A lone lysine, with a pair of arginines nearby, gives a positively charged edge to a largely helical site on the bacterial proteic killer suppression protein. The rest of the site is rich in alanine, with some larger hydrophobic and acidic residues. The binder is a nanobody, numbered sequentially along its chain rather than by an antibody scheme.

Target: MIKSFKCRKTERLFEGQHVAAFSGFKRQAEKRLRILDAADTLEALAALPSNRFERLSGDRAGQYSIRVNQQWRVCFTWDEGANDVEIVDYH

Starting nanobody: EVQLVESGGGLVQPGRSLTLSCAASGSIFYFDVMGWYRQAPGKQRELVAAIIHDVTEYADSVKGRFTISRDNAKNSIYLQMNSLRPEDTALYYCARADKGNYMFNYWGQGTQVTVSS

Structure prediction before any mutation:
Amino acid sequence: MIKSFKCRKTERLFEGQHVAAFSGFKRQAEKRLRILDAADTLEALAALPSNRFERLSGDRAGQYSIRVNQQWRVCFTWDEGANDVEIVDYH
Amino acid sequence: EVQLVESGGGLVQPGRSLTLSCAASGSIFYFDVMGWYRQAPGKQRELVAAIIHDVTEYADSVKGRFTISRDNAKNSIYLQMNSLRPEDTALYYCARADKGNYMFNYWGQGTQVTVSS
Repeated sequence: MIKSFKCRKTERLFEGQHVAAFSGFKRQAEKRLRILDAADTLEALAALPSNRFERLSGDRAGQYSIRVNQQWRVCFTWDEGANDVEIVDYH
Repeated sequence: EVQLVESGGGLVQPGRSLTLSCAASGSIFYFDVMGWYRQAPGKQRELVAAIIHDVTEYADSVKGRFTISRDNAKNSIYLQMNSLRPEDTALYYCARADKGNYMFNYWGQGTQVTVSS
């Protein structure tokens, strides 16, 4: 379950609003956010191969990510749900 | 102990349909990931379809032809397979992931689907 967002763009997309920065992959991002919201555990996210679930390091240590597409990921922290949810450009 | 029992496999001609069923003993947690995997001879096991609550996901090779569904009252998931092709021939497994496990940790014995003239 998603408990909080790090940025308003990601929050607006989750609420069904148009976000110009995400328009090129809106359906992919919305689906990935629904998967994140449906999951009650990190293990559920890790078990789905399309998520390409990762525990992040470096500047994002303590965060996790799941894949939107080849360039974009959803980053978050986990405390009985997903917190600080943000769609991030991963090159 | 959780047990998964698949059924519905068989020999069918190309273009026909089959419905696979997977019955779980015990309670299916609504937030668990359940799915169907398949393994053809000499190949790695691959995800065919998965379901988390009401959100579904499909492998590209079956999208538009296969539909996963869940009946929580019967502790069951189903795979409706339409427009079957010879390349769908495989042993089909039902799988489940629970809390505390980072991968699918409960598997059935599998049900064989053979698509052949």

At the start, CDR2 lies against the target from K31 to A38, CDR1 meets target D40 and A44, and CDR3 covers the stretch from T41 to A47. All structures and outcomes here are computed, so measurements could tell a different story.

## Mutant 1: A50I

The CDR2 edit A50I is disfavored by the calculation. Alanine only grazes target L48, and with isoleucine the nanobody can no longer be placed reliably. There is probably too little room for a branched side chain, so A50 stays.

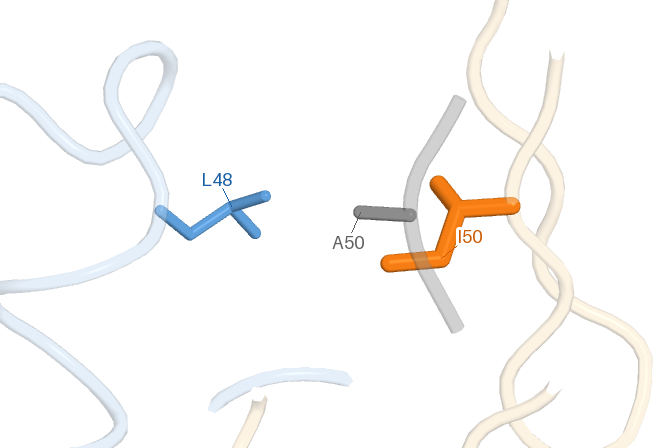
Binder edit A50I near target L48, with the old side chain gray, the new one orange and the target's residues blue. Throughout, dashed lines are the polar contacts of just the one model drawn; the text goes by what most predictions agree on, which may be fewer bonds.

## Mutant 2: F31D

With F31D in CDR1, the modelled interface is essentially unchanged. Both side chains rest against target D40, although aspartate brings like charges together. The contact apparently does not need an aromatic ring, but the edit gains nothing and is dropped.

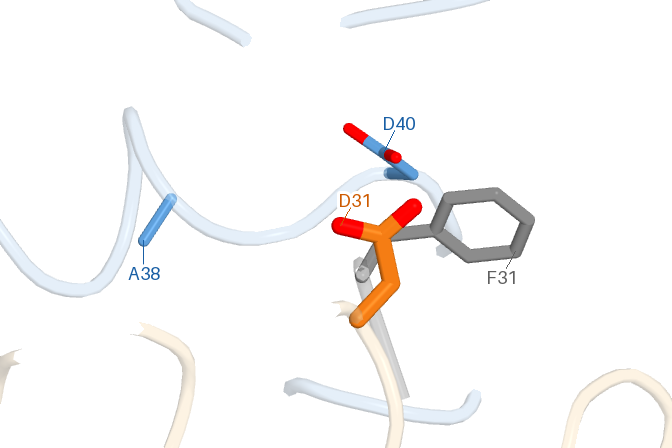
F31D beside target A38 and D40.

## Mutant 3: E57M

The modelled interface deteriorates with E57M in CDR2. Glutamate forms salt bridges with target K31 and R32 and a hydrogen bond with target S50. Methionine has similar reach but no charge, and the mutant finds no dependable pose, presumably for want of those polar links.

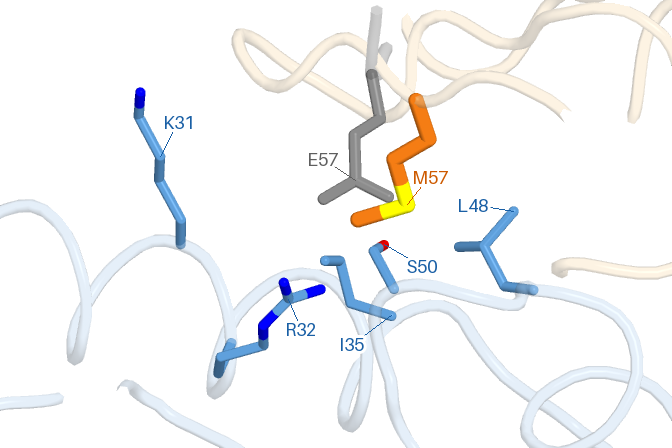
E57M among target K31, R32, I35, L48 and S50.

## Mutant 4: E57N

The calculation disfavors E57N. Asparagine can form hydrogen bonds, but it is shorter than glutamate and cannot make salt bridges with target K31 and R32. The pose is again uncertain, suggesting that polarity alone is insufficient. The start remains the best design so far.

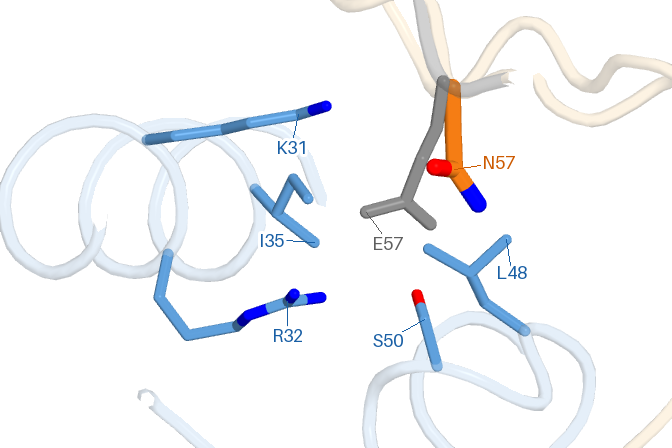
E57N laid onto the earlier design's pose, with target K31, R32, I35, L48 and S50.

## Mutant 5: A97Q

With A97Q in CDR3, the modelled interface improves. Alanine scarcely reaches target A47, whereas glutamine lies against both A44 and A47. These small target side chains probably leave a space that the longer residue fills. Q97 is carried forward.

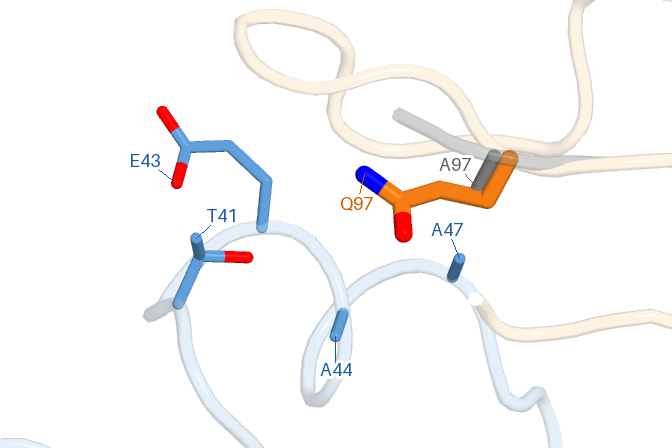
A97Q facing target T41, E43, A44 and A47.

## Mutant 6: F31H, N101A and Y102P

Together, F31H, N101A and Y102P are favored by the calculation. Binder H31 keeps the contact with target D40, and position 101 still only brushes target E43. At 102, tyrosine's packing against target E43 and A46 gives way to a backbone-to-backbone hydrogen bond with target A47.

Proline has no amide hydrogen, so its carbonyl must be the acceptor, and its ring may hold CDR3 in a suitable shape. This mutant cannot apportion credit among the edits, and all three are kept.

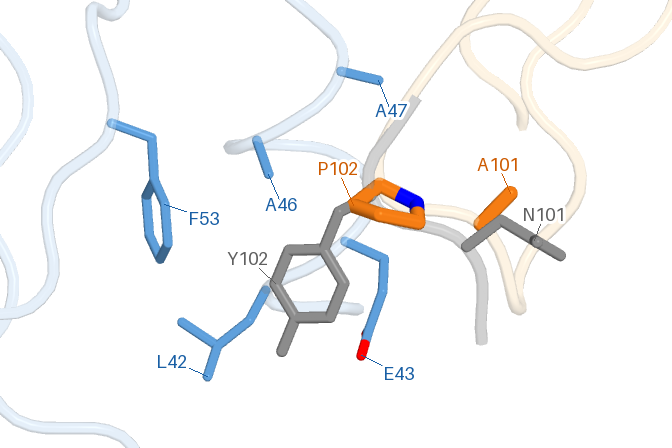
Y102P and N101A with target L42, E43, A46, A47 and F53.

## Mutant 7: T56E, E57M and A101R

Combining T56E, E57M and A101R makes the modelled interface deteriorate sharply. Beforehand, binder T56 has a backbone hydrogen bond to target K31, binder E57 engages target K31, R32, I35 and S50, and binder A101 skims target E43. Afterward, no reliable pose emerges. Losing E57 is a likely cause, given mutant 3, although the other edits may contribute. None is kept.

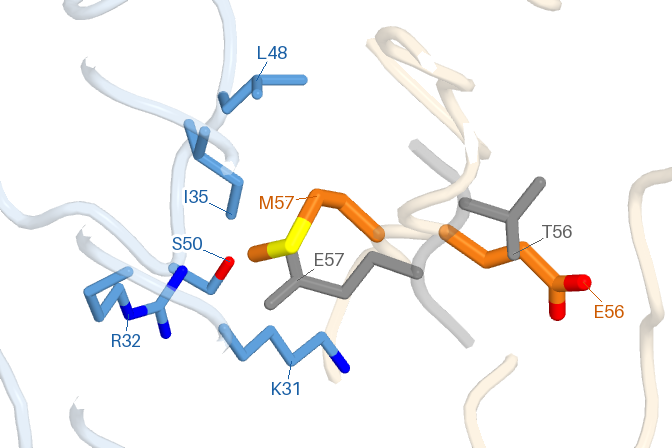
E57M and T56E near target K31, R32, I35, L48 and S50.

## Mutant 8: H53G

H53G, in CDR2, is strongly favored by the calculation. Histidine presses against target A38, while glycine hardly touches it. The gains appear elsewhere: binder I52 now packs against target I35, and binder E57 gains a salt bridge with target K31. Removing the side chain may let the loop settle closer to the helix, or glycine may permit a backbone shape that other residues resist. This becomes the best design so far.

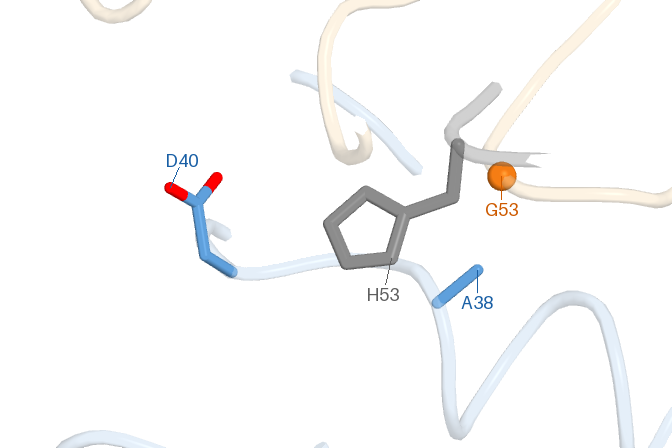
H53G beside target A38 and D40.

## Mutant 9: M103V

The calculation is indifferent to M103V in CDR3. Methionine and the shorter, branched valine both make only glancing contact with target A47, so shape seems to matter little here. M103 is retained.

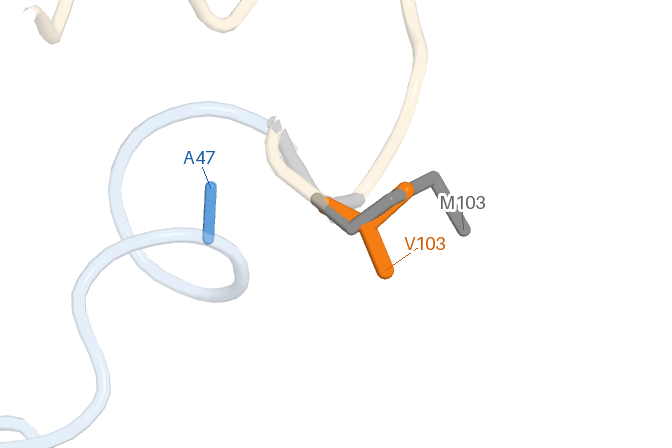
M103V near target A47.

## Mutant 10: M103E

M103E leaves the modelled interface about as it was. Glutamate, like methionine, scarcely meets target A47. Tolerance of a charge suggests a peripheral, solvent-exposed position, and the edit is not adopted.

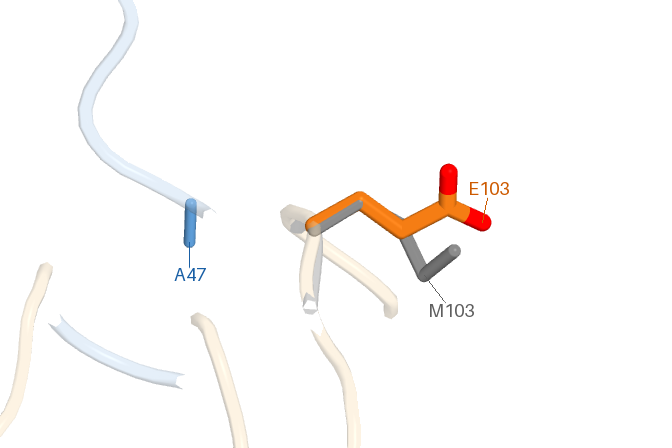
M103E near target A47.

## Mutant 11: V55M

The CDR2 edit V55M is strongly disfavored by the calculation. Methionine touches the same target residues as valine: K31, R34 and I35. However, binder I52 loses target I35, and binder Q97 trades its packing on target A44 and A47 for a hydrogen bond to the target's E43 backbone. The longer side chain may shift the whole nanobody, spoiling the fit at a distance. V55 stays.

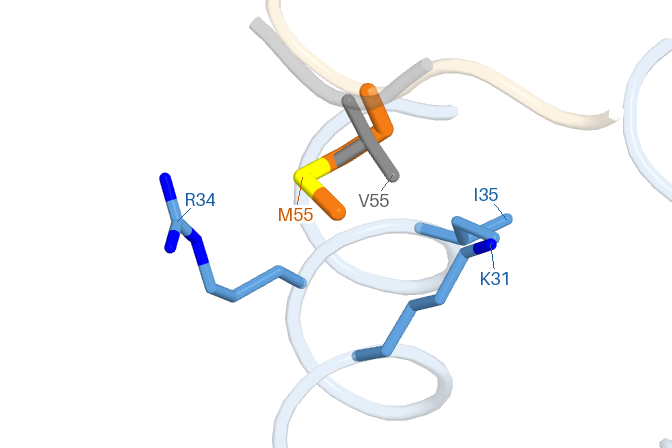
V55M against target K31, R34 and I35.

## Mutant 12: Q97F, A101S and M103A

When Q97F, A101S and M103A are made together, the modelled interface deteriorates greatly. Phenylalanine keeps glutamine's contact with target A47 but loses A44, and binder positions 101 and 103 lose their faint contacts. A rigid ring may fit less well than flexible glutamine, but the edits are not tested separately. All are discarded.

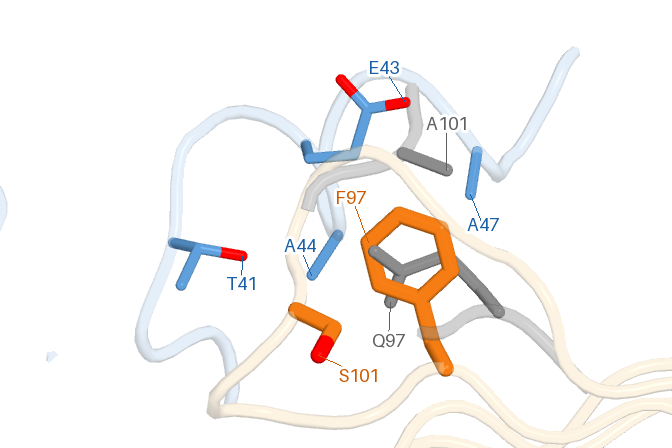
Q97F and A101S with target T41, E43, A44 and A47.

## Mutant 13: P102R

P102R is disfavored by the calculation. Arginine lies against target A46, but proline's backbone hydrogen bond with target A47 disappears, as does the packing of binder Q97 on target A44. Without proline's constraint, CDR3 may sit differently.

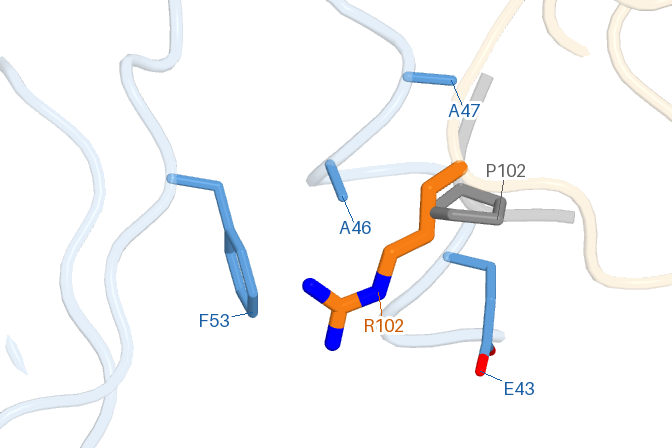
P102R among target E43, A46, A47 and F53.

## Mutant 14: G53A

With G53A, the modelled interface deteriorates severely. Alanine, like glycine, only grazes target A38. Yet binder I52 loses target I35 and binder Q97 loses target A44, while binder F104 gains contact with target A47. Since both alanine and histidine fare much worse than glycine, the loop probably needs either the clearance or the backbone freedom that comes with having no side chain. G53 is kept.

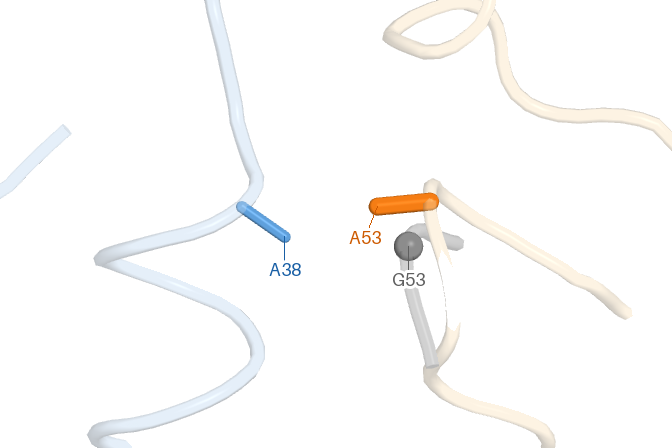
G53A beside target A38.

## Mutant 15: P102E

The calculation disfavors P102E. Glutamate rests on target E43, and the backbone hydrogen bond with target A47 is lost. Because side chains of opposite charge both forfeit this bond, loop geometry is a likelier explanation than electrostatics. P102 stays.

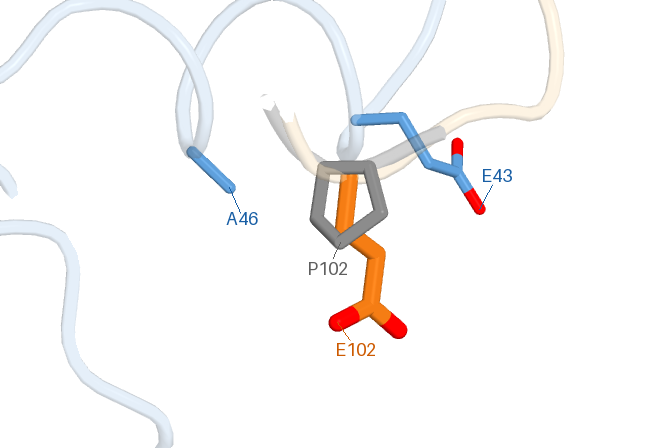
P102E near target E43 and A46.

## Mutant 16: V33W

V33W, in CDR1, is heavily disfavored by the calculation. Valine sits against target A44, whereas the tryptophan mutant has no trustworthy pose. The indole ring is probably too large for this close approach, and valine is retained.

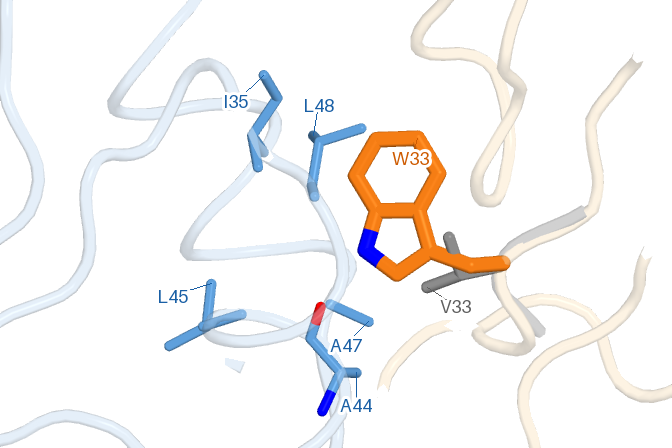
V33W laid onto the earlier design's pose, with target I35, A44, L45, A47 and L48.

## What the target wants

The best design overall is mutant 8, which carries F31H, H53G, A97Q, N101A and Y102P. The calculation strongly favors it over the start and predicts its interface with confidence.

Final nanobody: EVQLVESGGGLVQPGRSLTLSCAASGSIFYHDVMGWYRQAPGKQRELVAAIIGDVTEYADSVKGRFTISRDNAKNSIYLQMNSLRPEDTALYYCARQDKGAPMFNYWGQGTQVTVSS

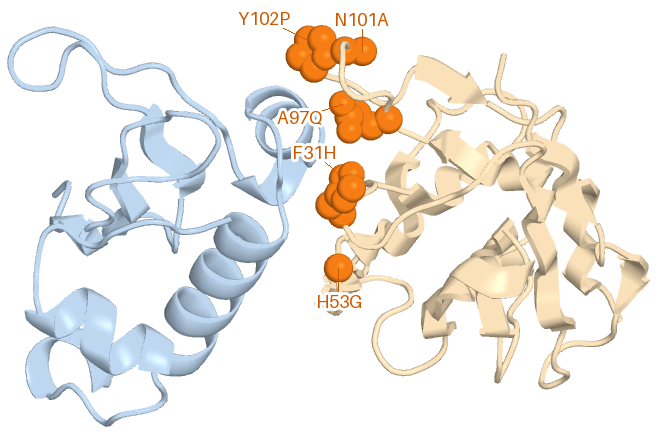
The final complex, with the target pale blue, the binder pale orange and the side chains that differ from the start as orange spheres.

The predictions favor a binder that matches the target's basic edge with a negative charge and fits closely over its alanine-rich surface. In CDR2, that means glutamate at 57 to reach target K31, R32 and S50, compact valine at 55, and glycine at 53 opposite target A38. Binder I52 packs against target I35, A38 and A39, while binder T56 adds a backbone hydrogen bond to target K31 and framework L47 covers target P49.

In CDR3, the predictions favor glutamine at 97 across target A44 and A47, and proline at 102 for its backbone bond with target A47. Binder positions 31 and 103 appear more forgiving.

The changes to avoid, on these calculations, are removing the charge at binder position 57, replacing P102 with a charged residue, and enlarging the side chains at 33, 50, 53 or 55. Against this surface, even one added methyl group can cost predicted contacts in another loop.